The surface this binder covers is a leucine-rich stretch of β-strand, with neighbouring loops and a helix on either side, one of them carrying several acidic side chains. It belongs to a response regulator from Dyella, and the sequence used may be just one domain of that protein. The binder is a helical miniprotein of 67 residues.

Target: MNRADVHALNIMAVPSIPLSCALVLEDDLPVAADLCDAIESEGLLTLLVSVNDSSGAVSLIRQDHLLAVAVVDISHPRSTTYAMMDLLRAEGVPTVCVSTDPSISLSGPYASLPLFTKPLDFCGLQRIMRDIAVKRGHEAALGGARSCG

Starting binder: NIIEEALEELVELYVEYQRYLREEIKEAYNSGDKERARKLEEELMGVLGPFIPAVIALEKVREALAQ

Backbone model:
């Protein structure tokens, strides 16, 4: 099925669907692929960005109608990693952290962010993604949390 | 609105292309063609370069027209 066929099927269900993308900041490509697959299984699109492409990530983050969530690998954080987390917070993009280092902990303004350490709890991560996807889908065309009274 | 439709189409093309590359990478590793897999991985990480300026340009046009 190509892109045109997907659009044709969607015409019958929803007139216009705002895109709900997850920004995935992960340089370990096998992990990135697993994250993208898990997120997509819950109905979000994924945009994979290298931490080294910080100007690209900044641009996407500032388009907050585009991003429903960000997933950030903090296993080996660099100055660009912290800069991205600061920007995500400033732009109000919900953020989930993942790490292969079980000794990592979040502090300061990031202490309340979900953190999944190795072995990654994809079930928990997928639950968060599912909740976000349902909320975005209902807000778009079918009126998610829309009040009836 | 034609600007919103262009933005949506551009994002969908990028997402679909990244997904295609991820599947091709899996296929290359499964067939033992590690050199092809590595080339595809480099392409995957480079796909974002031209997409982001296009998204930003469309958003700026949309904002300007909404004024």
């Amino acid at each position: 099925m190509n892109r045109a066929d997907v659009h044709a099927l969607n015409i019958m269900a929803v007139p216009s669907i705002p895109l709900s993308c997850a920004l995935v900041l992960e340089d370990d490509l096998p992990v990135a692929a697993d994250l993208c697959d898990a997120i997509e299984s819950e109905g979000l699109l994924t945009l994979l960005v290298s931490v080294n492409d910080s100007s690209g990530a900044v641009s996407l983050i500032r388009q907050d109608h585009l991003l429903a969530v960000a997933v950030v690998d903090i296993s080996h954080p660099r100055s660009t990693t912290y800069a991205m987390m600061d920007l995500l917070r400033a732009e109000g993009v919900p953020t989930v952290c993942v790490s292969t280092d079980p000794s990592i902990s979040l502090s300061g303004p990031y202490a309340s962010l979900p953190l999944f350490t190795k072995p990654l709890d994809f079930c928990g991560l997928q639950r968060i993604m599912r909740d976000i996807a349902v909320k975005r889908g209902h807000e778009a065309a079918l009126g998610g949390a829309r009040s009836c009274g | 609105n034609i600007i919103e439709e262009a933005l949506e189409e551009l994002v969908e093309l990028y997402v679909e292309y990244q997904r295609y590359l991820r599947e091709e990478i899996k296929e290359a590793y499964n067939s033992g063609d590690k050199e092809r897999a590595r080339k595809l991985e480099e392409e995957l990480m480079g796909v974002l370069g031209p997409f982001i300026p296009a998204v930003i340009a469309l958003e700026k046009v949309r904002e300007a027209l909404a004024q």

All structures and effects described here come from computation, and none from experiment. Each mutant is made from the parent, the best design up to that point, and compared with it.

Which way does predicted affinity move with V15→A, where the valine in the binder's first helix rests on target L45 and L47? Sharply upward, and this mutant becomes the parent. Alanine keeps only the L45 contact, while binder V55 gains one with target Q63. A smaller side chain probably lets the helix settle more comfortably against the strand.

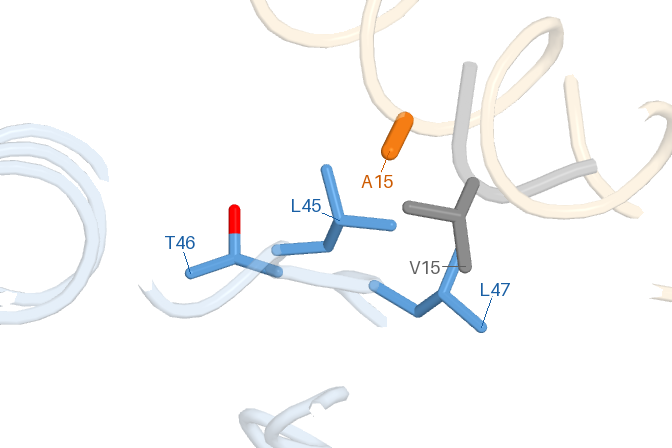
V15→A beside target L45, T46 and L47, with the old side chain gray, the new one orange and target residues blue. Each close-up shows one of several predicted models, with close polar atoms joined by dashes; the description keeps to bonds found in a majority of the models.

Is predicted binding lower or higher after I25→V, at a first-helix position with no lasting target contact? Neither; it is essentially the same, and the parent stays. Valine makes no lasting contact either, so the missing carbon seems to matter little.

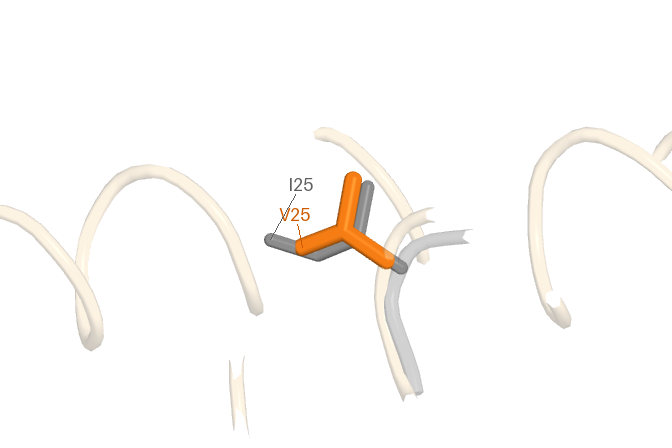
I25→V, with no target residue near enough to draw.

What's the verdict on R22→M, replacing a first-helix arginine that lies against target A33 and C36 and forms salt bridges with D37 and E40? Very unfavourable, with much weaker predicted binding. Methionine touches target A33 and L48 but cannot pair with an acid. The binder shifts, losing among other contacts the salt bridge from its K26 to target D37. The arginine's charge probably helps fix the whole helix in place.

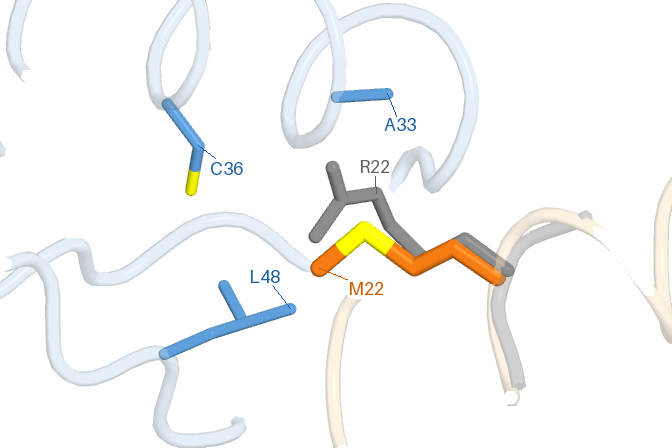
R22→M near target A33, C36 and L48, with the old binder laid onto the new pose.

Does the binder gain or lose affinity when I25→V is paired with K60→E in the second helix, neither old residue being in steady touch with the target? Neither; predicted affinity is about unchanged, so the parent is kept. Both new residues also lack steady contacts. Binder R22 adds a hydrogen bond to target T46, without evident benefit.

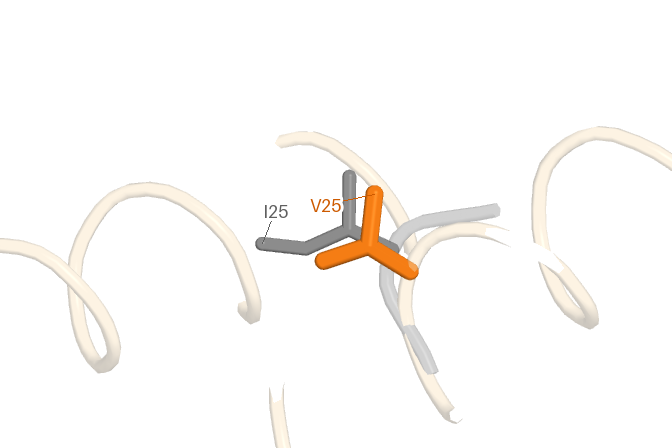
I25→V, with no target residue within drawing range.

Where does affinity go with R22→K, K26→R, L48→F and A66→H? In the parent, R22 and K26 pair with the target's acidic helix, binder L48 touches target V49, and A66 has no regular partner. Steeply downward, by the prediction, and the mutant is dropped. No reliable bound arrangement emerges. Lysine may be a poor substitute for arginine's broad charged tip, or phenylalanine may crowd the strand, but the four changes cannot be separated.

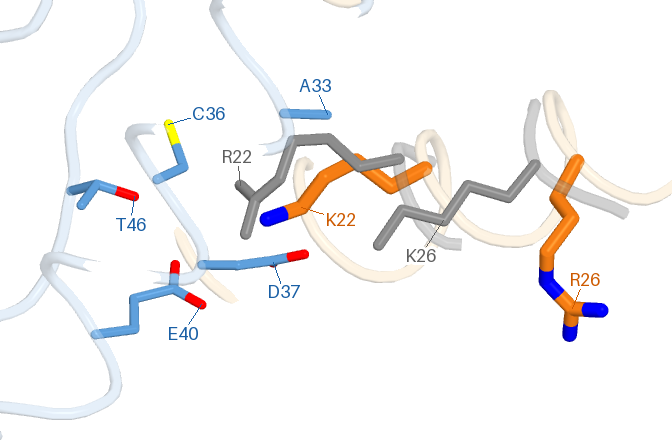
R22→K and K26→R with target A33, C36, D37, E40 and T46.

Is binding lower or higher after E8→W and V55→N, whose old side chains touch target L19 and Q63 respectively? Much lower, as modelled. The mutant cannot be placed on the target with confidence, leaving no new contacts to read. A bulky ring at 8 or a polar amide at 55 could each disturb the packing.

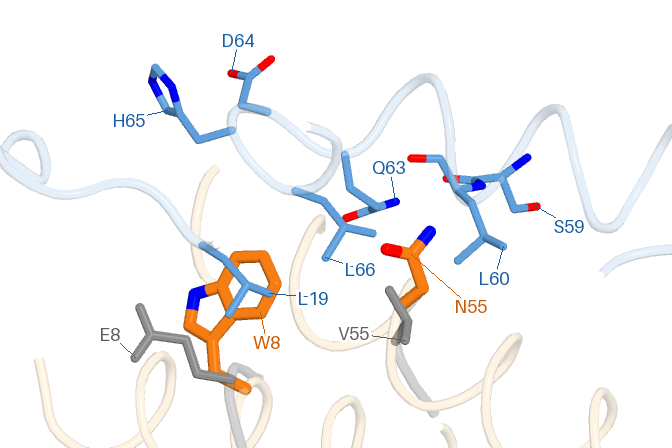
E8→W and V55→N laid onto the earlier design's pose, near target L19, L60, Q63 and L66.

How do L48→A and F51→Q fare, given that these second-helix residues lie on target V49 and on target L47 and L60, respectively? Very favourably: predicted binding improves greatly, making this the new parent. A48 only grazes the strand, while Q51 touches target L47 and hydrogen-bonds to the backbone of T46. The binder shifts so that its Q18 also bonds to T46 and its Y29 meets target P30, while its E8 and V11 leave target L19. Shedding bulk and adding a polar partner for the strand plausibly allow a better fit, though neither change is tested alone.

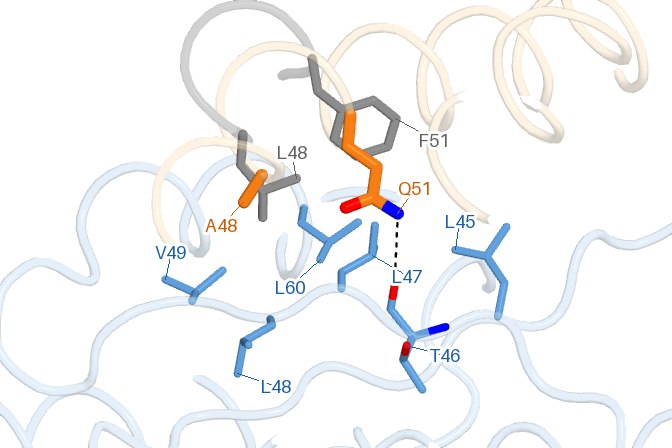
F51→Q and L48→A against target L45 through V49 and L60.

Is affinity gained or lost with R22→K and I52→L, where the arginine bridges target D37 and E40 and the second-helix isoleucine sits on target L47 and L60? Lost, and heavily, in the prediction. No dependable pose is found. Both changes look conservative, and either could be responsible, but lysine at 22 again accompanies a large loss, suggesting that positive charge alone may not suffice.

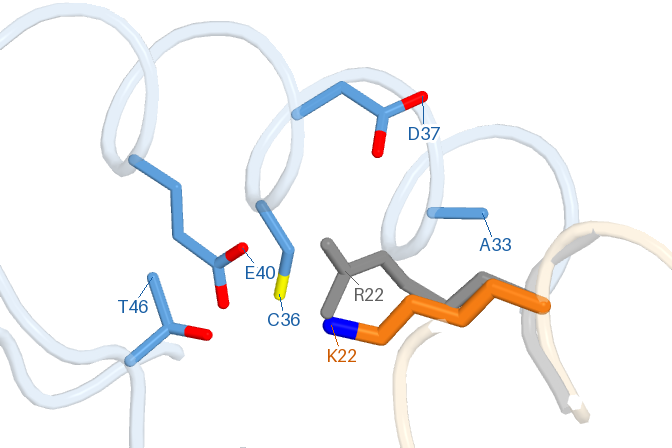
R22→K laid onto the earlier design's pose, beside target A33, C36, D37, E40 and T46.

In which direction do V11→T and I52→R send affinity, when V11 just brushes target L45 and I52 covers target L47 and L60? Far downward, as computed. The binder docks differently, with T11 on target L47 and L66, and R52 touching target G56 and forming a salt bridge with D53. A long charged residue probably suits the leucine patch poorly, though the threonine may contribute.

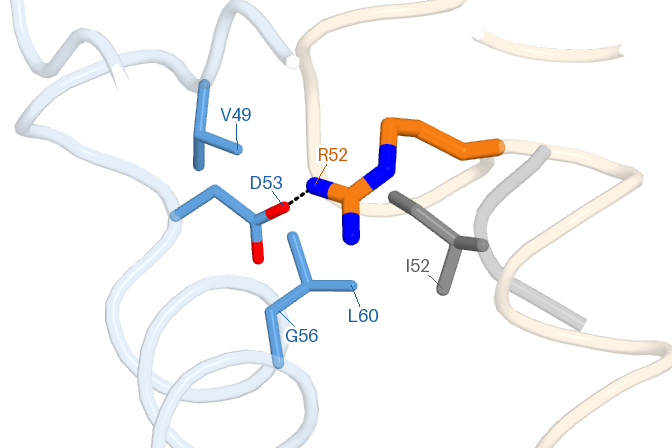
I52→R near target V49, D53, G56 and L60, with the old binder laid onto the new pose.

Does binding end up lower or higher after E9→R and I52→V, with E9 lacking a steady partner and I52 on target L47 and L60? Neither; it is predicted to be about the same, and the parent stands. R9 finds no partner. V52 keeps target L60, and binder V55 picks up L47, although two contacts elsewhere lapse. Valine branches at the same carbon as isoleucine, which may preserve the fit.

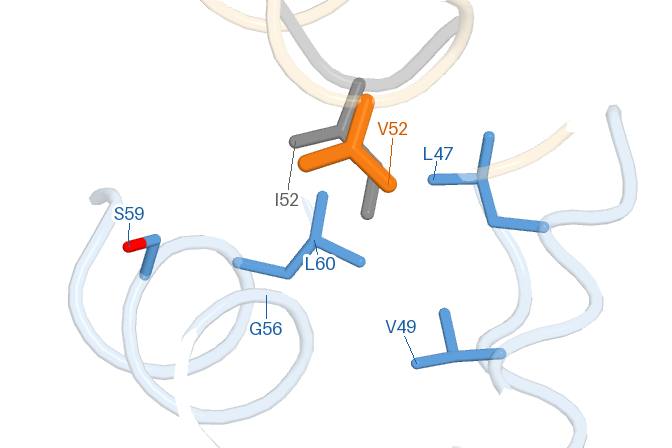
I52→V among target L47, V49, G56, S59 and L60.

What's the verdict on E4→D and Y29→F, at opposite ends of the first helix, where E4 has no regular contact and Y29 leans on target P30? Strongly unfavourable, with far weaker computed binding. Neither new residue holds on to the target. The binder shifts, its E8 and V11 returning to target L19 and its Q18 losing both bonds to T46. The tyrosine hydroxyl may matter, but the contacts do not show how, and E4→D cannot be excluded.

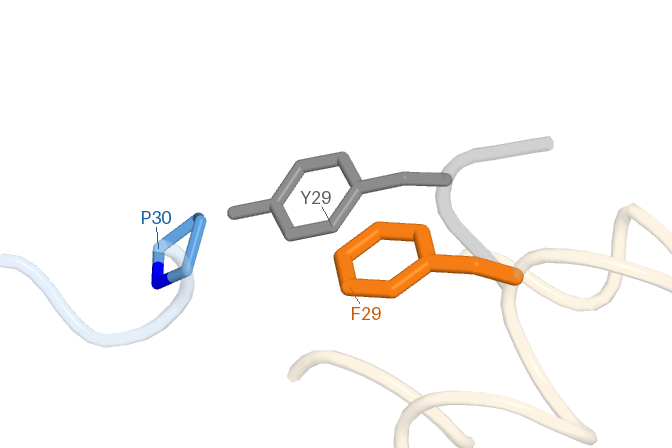
Y29→F beside target P30.

Does a mutant with Q18→L, R19→N, R22→W and K26→L gain or lose affinity? Binder Q18 hydrogen-bonds to target T46, and the other three form salt bridges with target D34, D37 and E40 between them. It loses a great deal of predicted affinity, and no trustworthy pose remains. Removing all three positive charges that face the acidic helix is the likeliest cause.

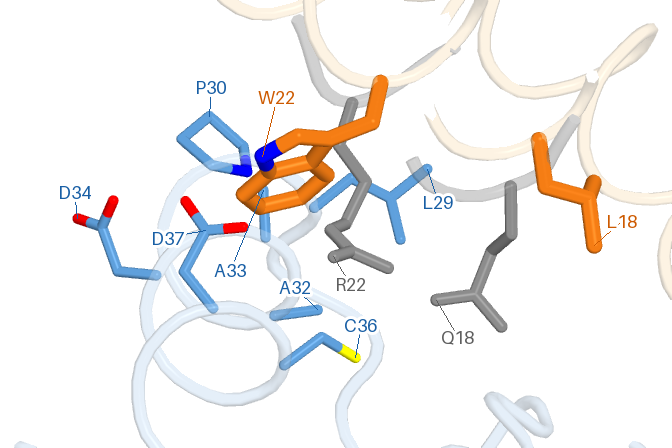
R22→W and Q18→L laid onto the earlier design's pose, near target L29, A33, D34, C36 and D37.

Which way does affinity move with E8→R, E41→F, L44→F and K60→R? In the parent, E8 has no steady partner, E41 touches target L29, L44 touches target L48, and K60 grazes target Q63. Downward in the prediction, so the parent stays. Yet R8 reaches target P15, F41 spreads over D27, L29, A32 and L48, F44 meets C36 and L48, and R60 hydrogen-bonds to Q63. Binder M45 loses target L29 and binder V55 loses L19, so the added bulk may displace useful packing.

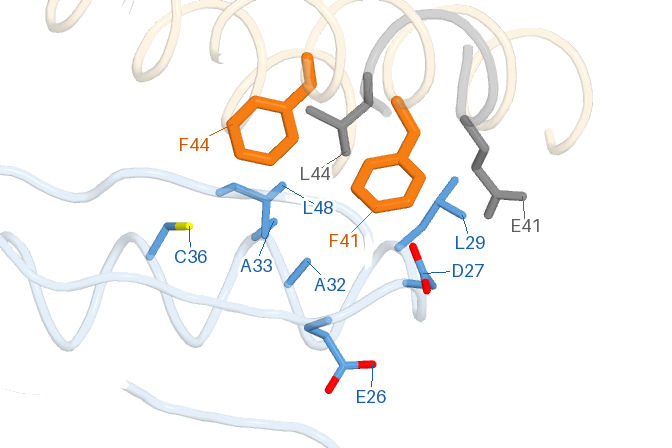
E41→F and L44→F near target D27, L29, A32, C36 and L48.

Is binding lower or higher after I52→M and R62→Q, where I52 rests on target L47 and L60 and R62 skims target I17 and L19? Far lower, by computation. The binder takes a different pose, with M52 on target V49 and L60 and Q62 only brushing Q63. Methionine is nonpolar but long and flexible, and may locate the helix less well than a compact branched residue; the share due to R62→Q is unknown.

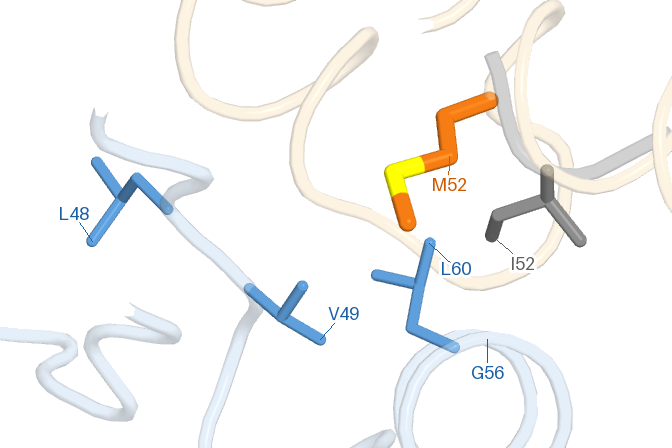
I52→M near target L48, V49, G56 and L60, with the old binder laid onto the new pose.

How do R22→H and A48→Q turn out, with R22 paired to target D37 and E40 and A48 lightly touching target L48 and V49? Very unfavourably: predicted binding is much weaker. H22 retains only target A33, Q48 presses on V49, and binder Q18 and Q51 lose their bonds to the T46 backbone. Histidine is short and mostly uncharged, which probably costs the salt bridges, and renewed bulk at 48 may add to the loss.

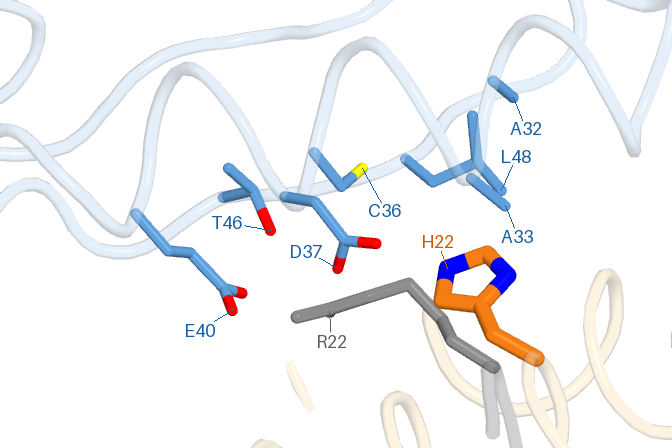
R22→H beside target A33, C36, D37, E40 and T46.

Is affinity gained or lost with E5→D, Q18→M, K60→E and R62→Y? E5 has no steady contact, Q18 hydrogen-bonds to target T46, K60 grazes target Q63, and R62 skims target I17 and L19. It is gained, in the prediction, and this mutant becomes the parent. Y62 settles on target L19, D5 and M18 have no lasting partners, and E60 still only grazes Q63. Binder K26, I52 and V55 add contacts with target A33, G56 and L47, respectively. The ring on L19 is a plausible contributor, though it is not isolated. The hydrogen bonds from positions 18 and 51 to T46 are gone, so they appear dispensable.

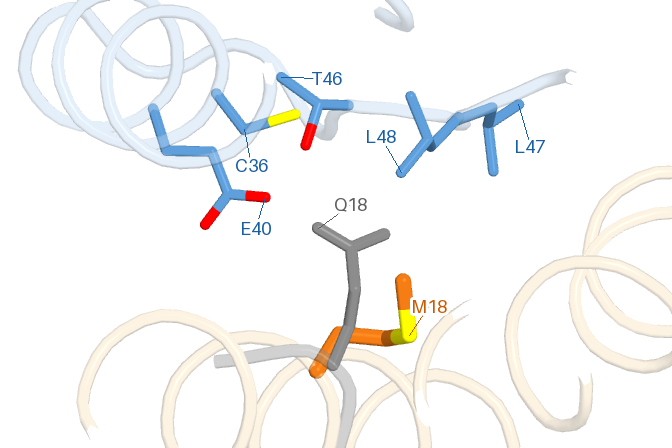
Q18→M near target C36, E40, T46, L47 and L48.

Where does affinity head with I52→A and V55→F, when I52 now lies on target G56 and L60, and V55 on target L47 and L66? Far downward, as predicted, and the parent is retained. In a different pose, A52 has no steady contact and F55 lies on target G56. Moving bulk one turn along the helix probably spoils the match to the leucine surface.

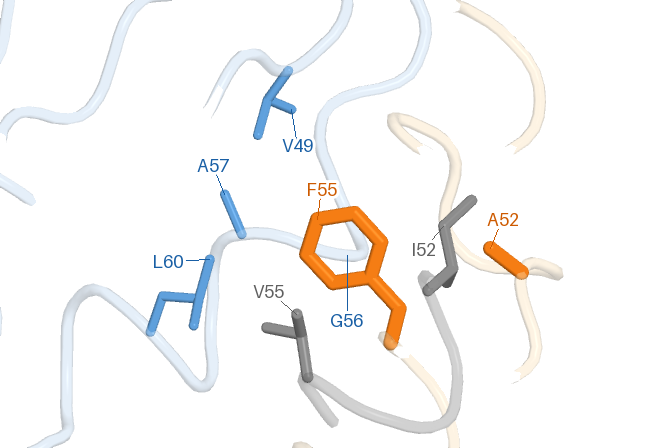
V55→F and I52→A near target V49, G56, A57 and L60, with the old binder laid onto the new pose.

The best design overall carries V15→A, L48→A, F51→Q, E5→D, Q18→M, K60→E and R62→Y. It is predicted to bind far better than the starting binder, and its interface is modelled with confidence.

Final binder: NIIEDALEELVELYAEYMRYLREEIKEAYNSGDKERARKLEEELMGVAGPQIPAVIALEEVYEALAQ

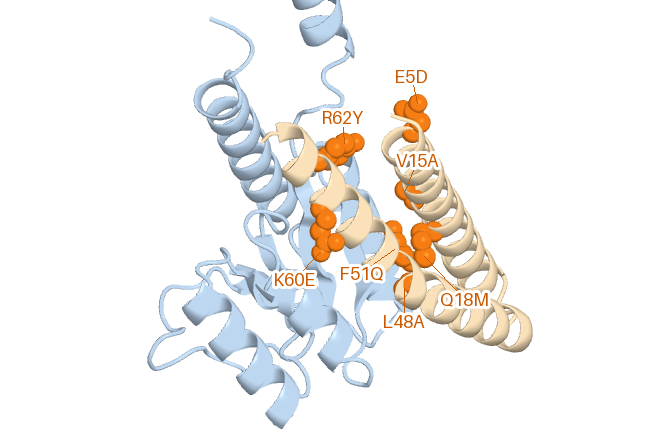
The final complex, with the target pale blue, the binder pale orange and side chains that differ from the start as orange spheres.

So what does this target want from a binder? The predictions favour positive side chains at binder positions 19, 22 and 26, facing target D34, D37 and E40. Arginine at 22 has the clearest support, since every mutant lacking it does much worse. Tyrosine at 29, against target P30, also seems worth keeping.

Along the second helix, they favour moderately sized nonpolar residues: L44 and M45 over target L29 and L48, isoleucine or valine at 52 against target L60, and V55 on target L47 and L66. Binder I56, L58 and Y62 extend this packing, the last two onto target L19. Near the strand, they favour alanine at 15 and, as a pair, alanine at 48 with glutamine at 51.

The things to avoid, on these predictions, are stripping charge from opposite the acidic helix, putting long or charged side chains at 52, and adding aromatic bulk at 41, 44 or 55, although most of this evidence comes from combined changes. A close fit appears to serve this surface better than extra contacts do.